# Side-chain swaps in a minibinder against a Vibrio DUF6538 domain-containing protein

A phenylalanine on a strand stands out in an otherwise acid-rich site on the target, a DUF6538 domain-containing protein from Vibrio. The binder, a 71-residue minibinder, meets this site with its second and third helices.

Target sequence: MSNIMASPYKHPQTGVYYFRMAVPKKLVPIIGKTVFKKSLQTKNLSEAKPRFTECLSDAQKQIAVAQLKLSNSSNVVLNVRDCAIIAERWYEHVKNEVDTSGNYDLFLKRDVDAEGSVHEFGLSDTLSLYGSEVDTATPEQLQELADELKEFIVAQLDREGLVVSSHSESFRQLAVAFYHYIHRIEALCRARYNRDYGYEAISNPIADKPLSVNPSANKRQPKRQKASQYSISNVFKRYHCSGIVNLAT

Starting binder sequence: MTLKEIFKKNLFSKDFDSIEEFNQYLYKQRKEARKKASGIKDKNELRREFAKLRKVAEEAKEELLEKLKKQ

Every structure and effect described here comes from computational prediction, and none is measured.

The phenylalanine is target F121, which lies against binder helix 3, while helix 2 faces target S128, L129, Y130, E133, Q141 and E144. Below, residues numbered up to 71 belong to the binder and those above 100 to the target. Each trial modifies the working design, meaning the best so far, and is compared with it.

## Trial 1: R30V+N44Y

In helix 2, R30 hydrogen-bonds to the S128 backbone, rests against L129 and Y130, and forms a salt bridge with E133. In helix 3, N44 touches K109. Together, the swaps leave predicted affinity about as is, and neither is kept.

V30 touches S128 and Y130 without polar bonds, while Y44 meets D105 and K109. Both swaps may be neutral, or their effects may cancel.

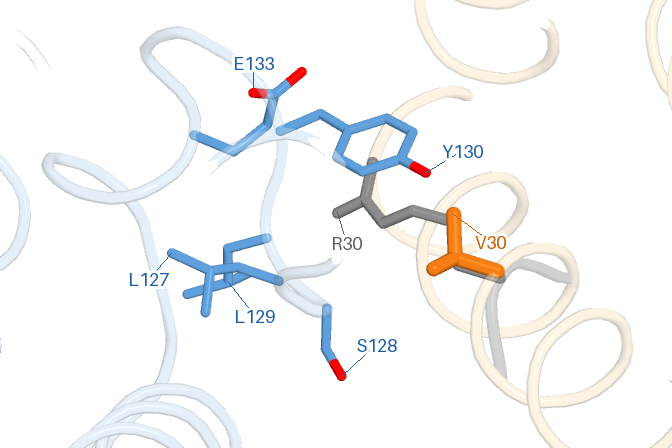
R30V with target S128, L129, Y130 and E133, showing the old side chain in gray, the new one in orange and target residues in blue. Throughout, dashed lines are the polar contacts of just the one model drawn; the description keeps to bonds found in a majority of the models.

## Trial 2: K36E

K36, in helix 2, has no lasting contact with the target. With K36E present, the binder's hold is predicted to stay much the same, and the starting design remains in use.

E36 also finds no steady partner, which probably explains why the charge reversal is tolerated.

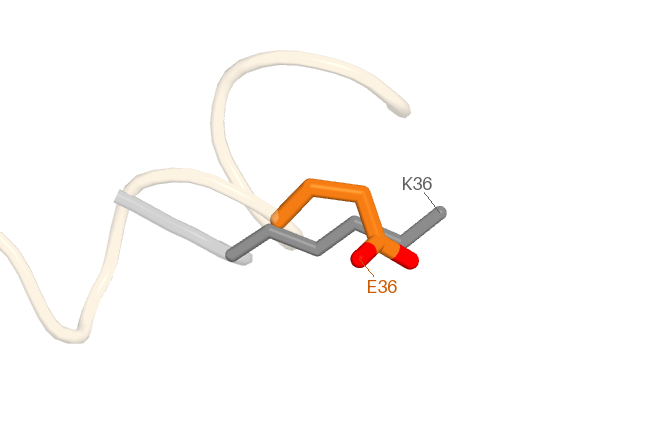
K36E, with no target residue near enough to be drawn.

## Trial 3: R30Q

Glutamine replaces the arginine that pairs with E133 and contacts S128, L129 and Y130. This change decreases the binder's predicted affinity and is dropped.

Q30 retains the S128 backbone bond and the Y130 contact but loses L129 and E133. Nearby, R34 loses its salt bridge to E144. A long, positive side chain seems better suited to this acidic surface.

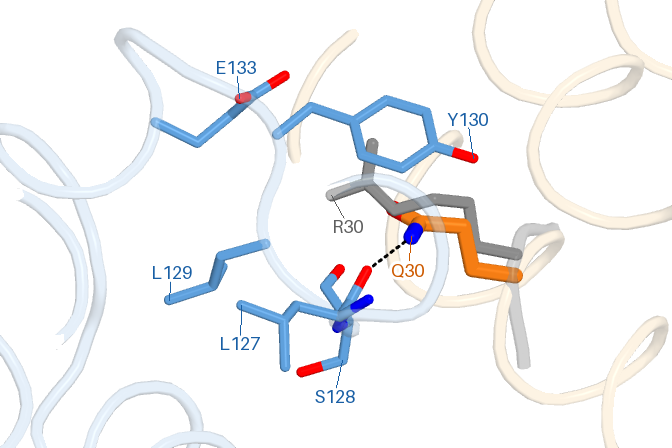
R30Q with target S128, L129, Y130 and E133.

## Trial 4: N44Y

The asparagine that touches K109 becomes tyrosine, this time alone. In the prediction, N44Y likely favors complex formation, and it enters the working design.

Y44 still lies against K109, so its own contacts do not explain the gain, although a ring may cover the lysine's hydrocarbon stem better than a small amide. The result suggests that R30V offsets this benefit in trial 1.

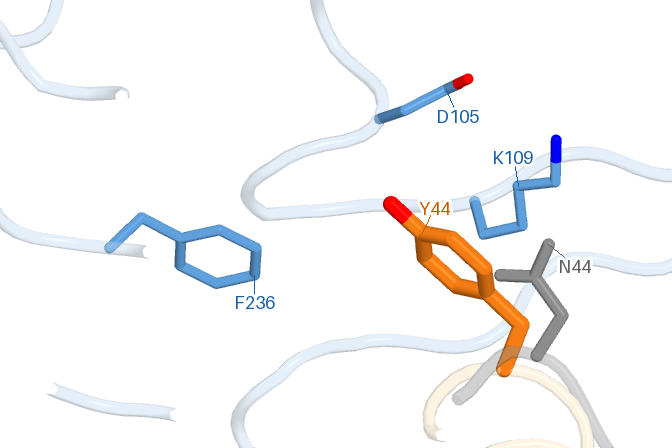
N44Y with target D105, K109 and F236.

## Trial 5: R54K

R54, in helix 3, forms a salt bridge with D125 and meets Y130 through packing and a backbone hydrogen bond. The R54K variant is predicted to be about as tight a binder as the working design, which stays unchanged.

K54 reproduces these contacts, so arginine's guanidinium group appears dispensable here.

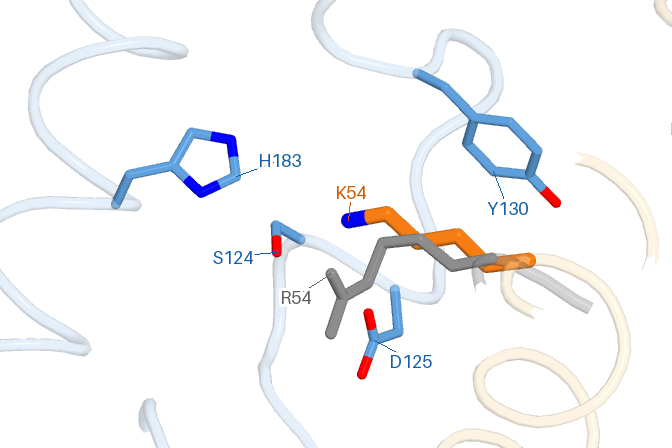
R54K with target S124, D125 and Y130.

## Trial 6: R54W

Tryptophan replaces the same arginine beside D125 and Y130. With R54W, computed affinity falls, and the swap is discarded.

W54 lies against both residues and bonds to the D125 backbone, but the salt bridge disappears, and L26 and A57 lose contact with Y130. The bulky, rigid ring may disturb packing around that target tyrosine.

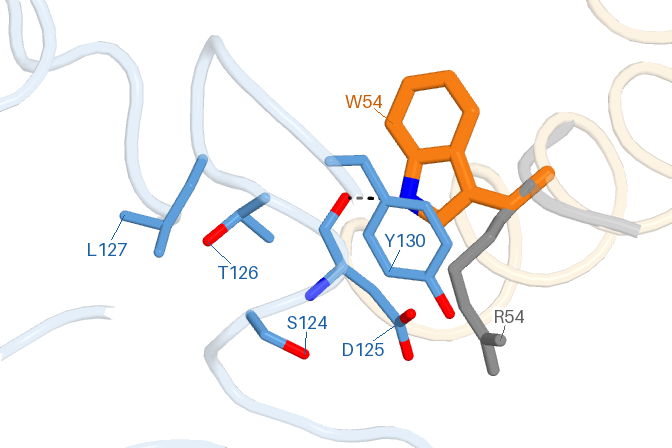
R54W with target D125, T126 and Y130.

## Trial 7: Y27F

Y27, in helix 2, rests against S128, L129 and Q141, with a hydrogen bond to E144 and a backbone hydrogen bond to E133. Removing its hydroxyl leaves predicted affinity essentially as is, and tyrosine stays.

F27 contacts L129, Q141 and E144 without either bond. The ring therefore seems to matter more than the hydroxyl.

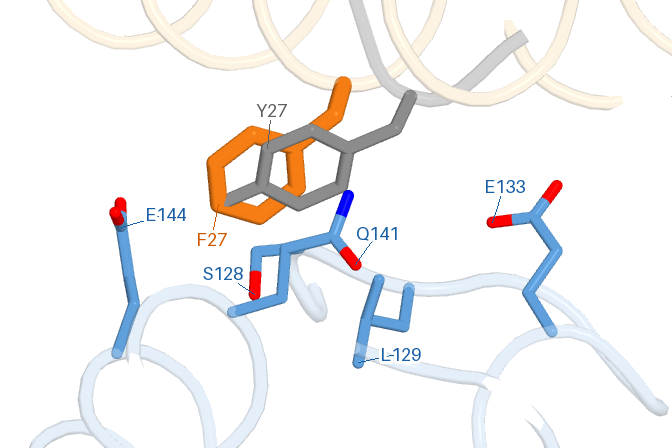
Y27F with target L129, E133, Q141 and E144.

## Trial 8: R48Y

R48, in helix 3, forms a salt bridge with D111 and leans on F121. With tyrosine in its place, the binder's hold is expected to loosen, so arginine is retained.

Y48 still meets F121 but cannot pair its way to D111 by charge. The missing salt bridge is the likely cost, though some binder contacts with Y130 and S132 also vanish.

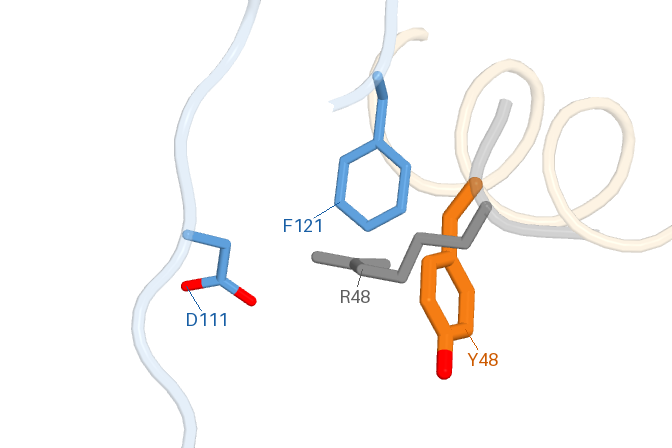
R48Y with target D111 and F121.

## Trial 9: R47W

R47, in helix 3, hydrogen-bonds to the backbones of D105 and L106 and touches F121, G122, L123 and T126. The R47W change greatly increases the binder's predicted affinity and joins N44Y in the working design.

W47 gives up the backbone bonds but keeps the packing and extends it to F107, L108 and K109. Y44 now hydrogen-bonds to both the backbone and side chain of D105. The broad indole probably fills a largely nonpolar pocket while letting Y44 settle against D105.

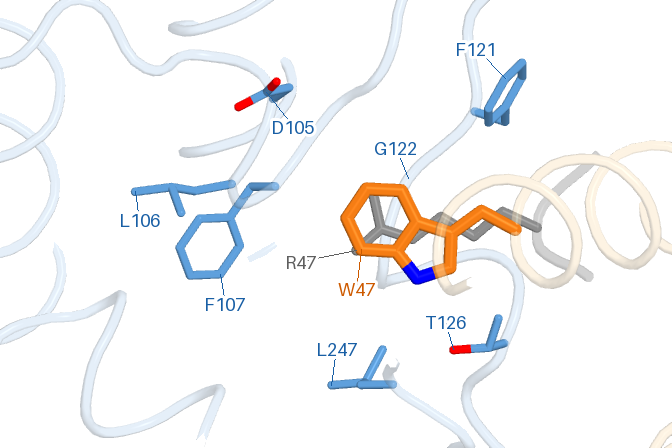
R47W with target D105, L106, F107, F121, G122 and T126.

## Trial 10: Q24K+Y44N

Q24, in helix 2, hydrogen-bonds to Q141, while Y44 bonds to D105 and lies against D105 and K109. As modelled, the pair strongly disfavors complex formation and is rejected.

K24 has no stable partner, N44 keeps only K109, and W47 loses L108. Losing D105 is a plausible cause, but this trial cannot separate the two swaps.

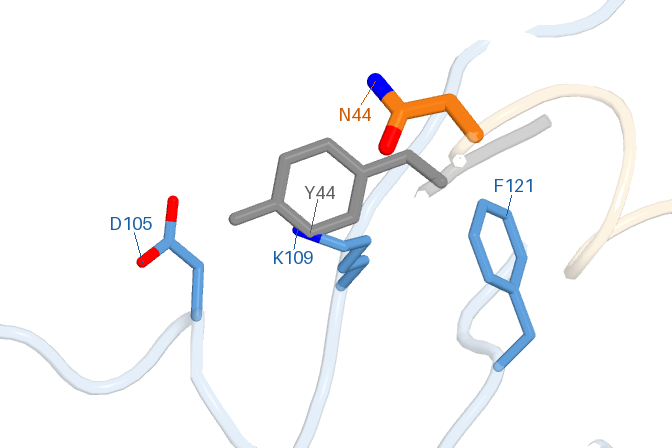
Y44N with target D105, K109 and F121.

## Trial 11: Y27R

Y27 now contacts L129, Q141 and E144 and hydrogen-bonds to the last of these. The arginine variant is predicted to be a looser binder than the working design and is set aside.

R27 touches only Q141 and forms no salt bridge despite the nearby glutamates. This position seems to need aromatic surface more than complementary charge.

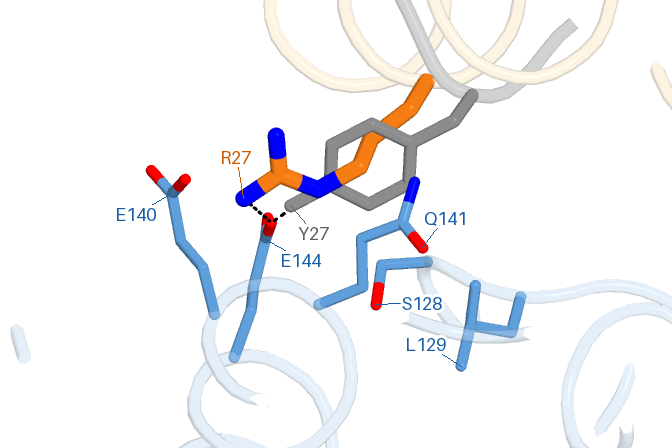
Y27R with target L129, E140, Q141 and E144.

## Trial 12: N23H+Q24T

In helix 2, N23 touches E133 and Q24 bonds to Q141. With both swaps, computed affinity stays roughly where it was, and neither is carried forward.

H23 still touches E133, whereas T24 makes no persistent contact. The bond to Q141 appears to contribute little, unless histidine compensates for its loss.

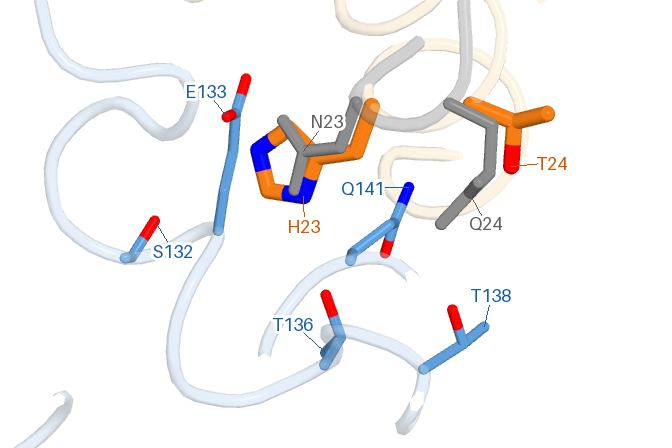
N23H+Q24T with target E133, T136, T138 and Q141.

## Trial 13: W47H

W47 sits among F107, L108, K109, F121, G122, L123 and T126. Histidine here sharply weakens predicted affinity, so tryptophan stays.

H47 gains F236 and a bond to the G122 backbone but loses F107, L108, K109 and L123, and Y44 parts from D105. The smaller, more polar ring probably underfills the pocket.

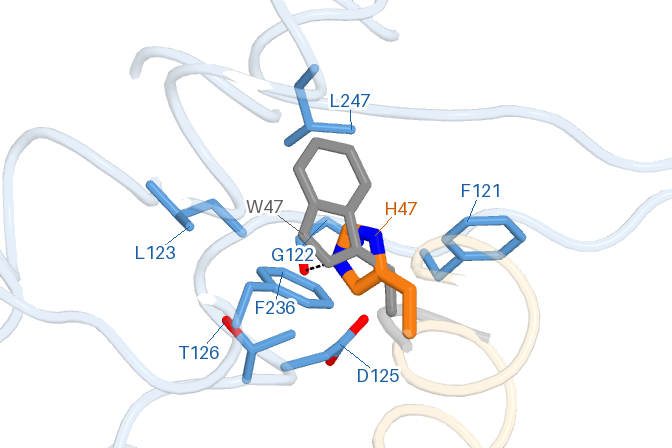
W47H with target F121, G122, L123, T126 and F236.

## Trial 14: W47Y

Tyrosine replaces the tryptophan that spans the pocket from F107 to T126. With W47Y present, the binder's hold is expected to loosen greatly, and the swap is not kept.

Y47 retains F121, G122 and T126 and bonds to H240, but it misses the same pocket residues as histidine. Y44 also loses part of its contact with D105. Aromatic character alone seems insufficient without the reach of the fused rings.

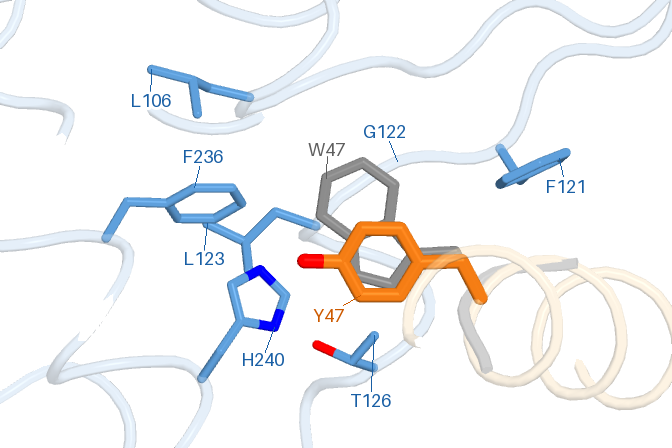
W47Y with target F121, G122, T126 and H240.

## Trial 15: Y44N

Y44, which bonds to D105 and rests on K109, reverts to asparagine with no accompanying swap. The change greatly decreases the binder's predicted affinity, and tyrosine is retained.

N44 touches only K109, and W47 again loses L108, so this swap could account for trial 10 by itself. Tyrosine matters more here than in trial 4, probably because its bonds to D105 form once W47 is present.

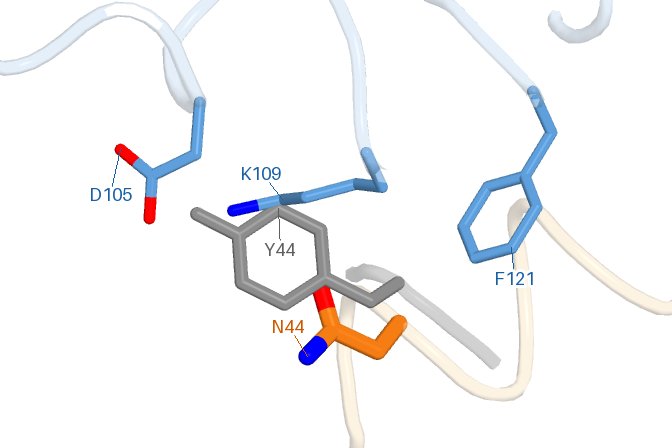
Y44N with target D105, K109 and F121.

## Trial 16: Y27W+R54E

Y27 lies against L129, Q141 and E144 and bonds to E144. R54 bonds to S124, pairs with D125 and touches Y130. In the prediction, Y27W+R54E likely favors complex formation, and both swaps are kept.

W27 trades L129 for S128 and E140 while retaining Q141 and the E144 bond. E54 only grazes D125 and Y130. The larger ring may supply the gain, but neither swap is tested alone, so the credit cannot be assigned.

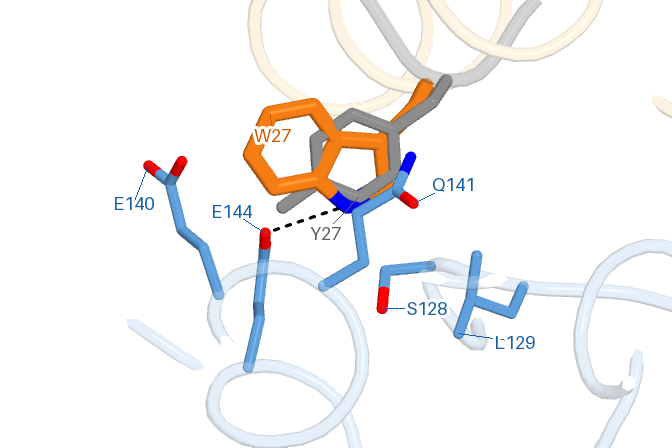
Y27W with target S128, L129, E140, Q141 and E144.

## The design with Y27W+N44Y+R47W+R54E

The best design overall carries these four swaps. It is predicted to bind far better than the starting design, and its interface is modelled with confidence.

Final binder sequence: MTLKEIFKKNLFSKDFDSIEEFNQYLWKQRKEARKKASGIKDKYELWREFAKLEKVAEEAKEELLEKLKKQ

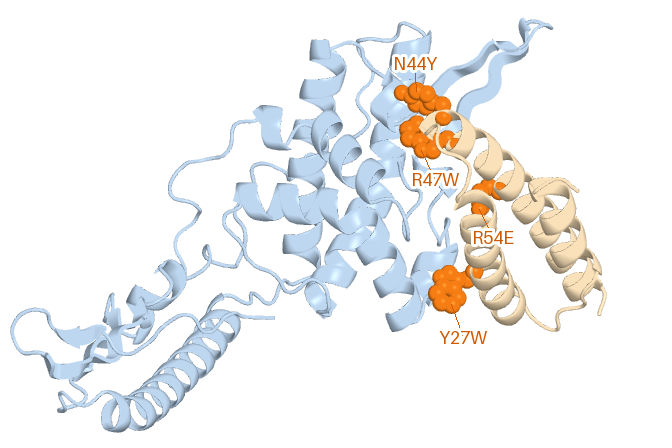
The final complex, with the target in pale blue, the binder in pale orange and the side chains that differ from the start as orange spheres.

## What this target wants from a binder

The predictions favor an aromatic pair on binder helix 3. Tryptophan at position 47 spans the target pocket lined by F107, L108, F121 and L123, and tyrosine at 44 rests on target K109 while bonding to D105. The two appear to support each other. On helix 2, position 27 prefers an aromatic ring against target Q141 and E144: phenylalanine and tyrosine perform alike, and tryptophan is favored in combination with E54.

Around these rings, the predictions favor arginines at binder positions 30 and 48, paired with target E133 and D111. The swaps tried at 23, 24 and 36 can be tolerated, and the best design does without a salt bridge at 54. The choices to avoid are smaller rings at 47 and asparagine at 44, which carry the largest predicted costs, followed by arginine at 27, glutamine at 30, tyrosine at 48 and tryptophan at 54.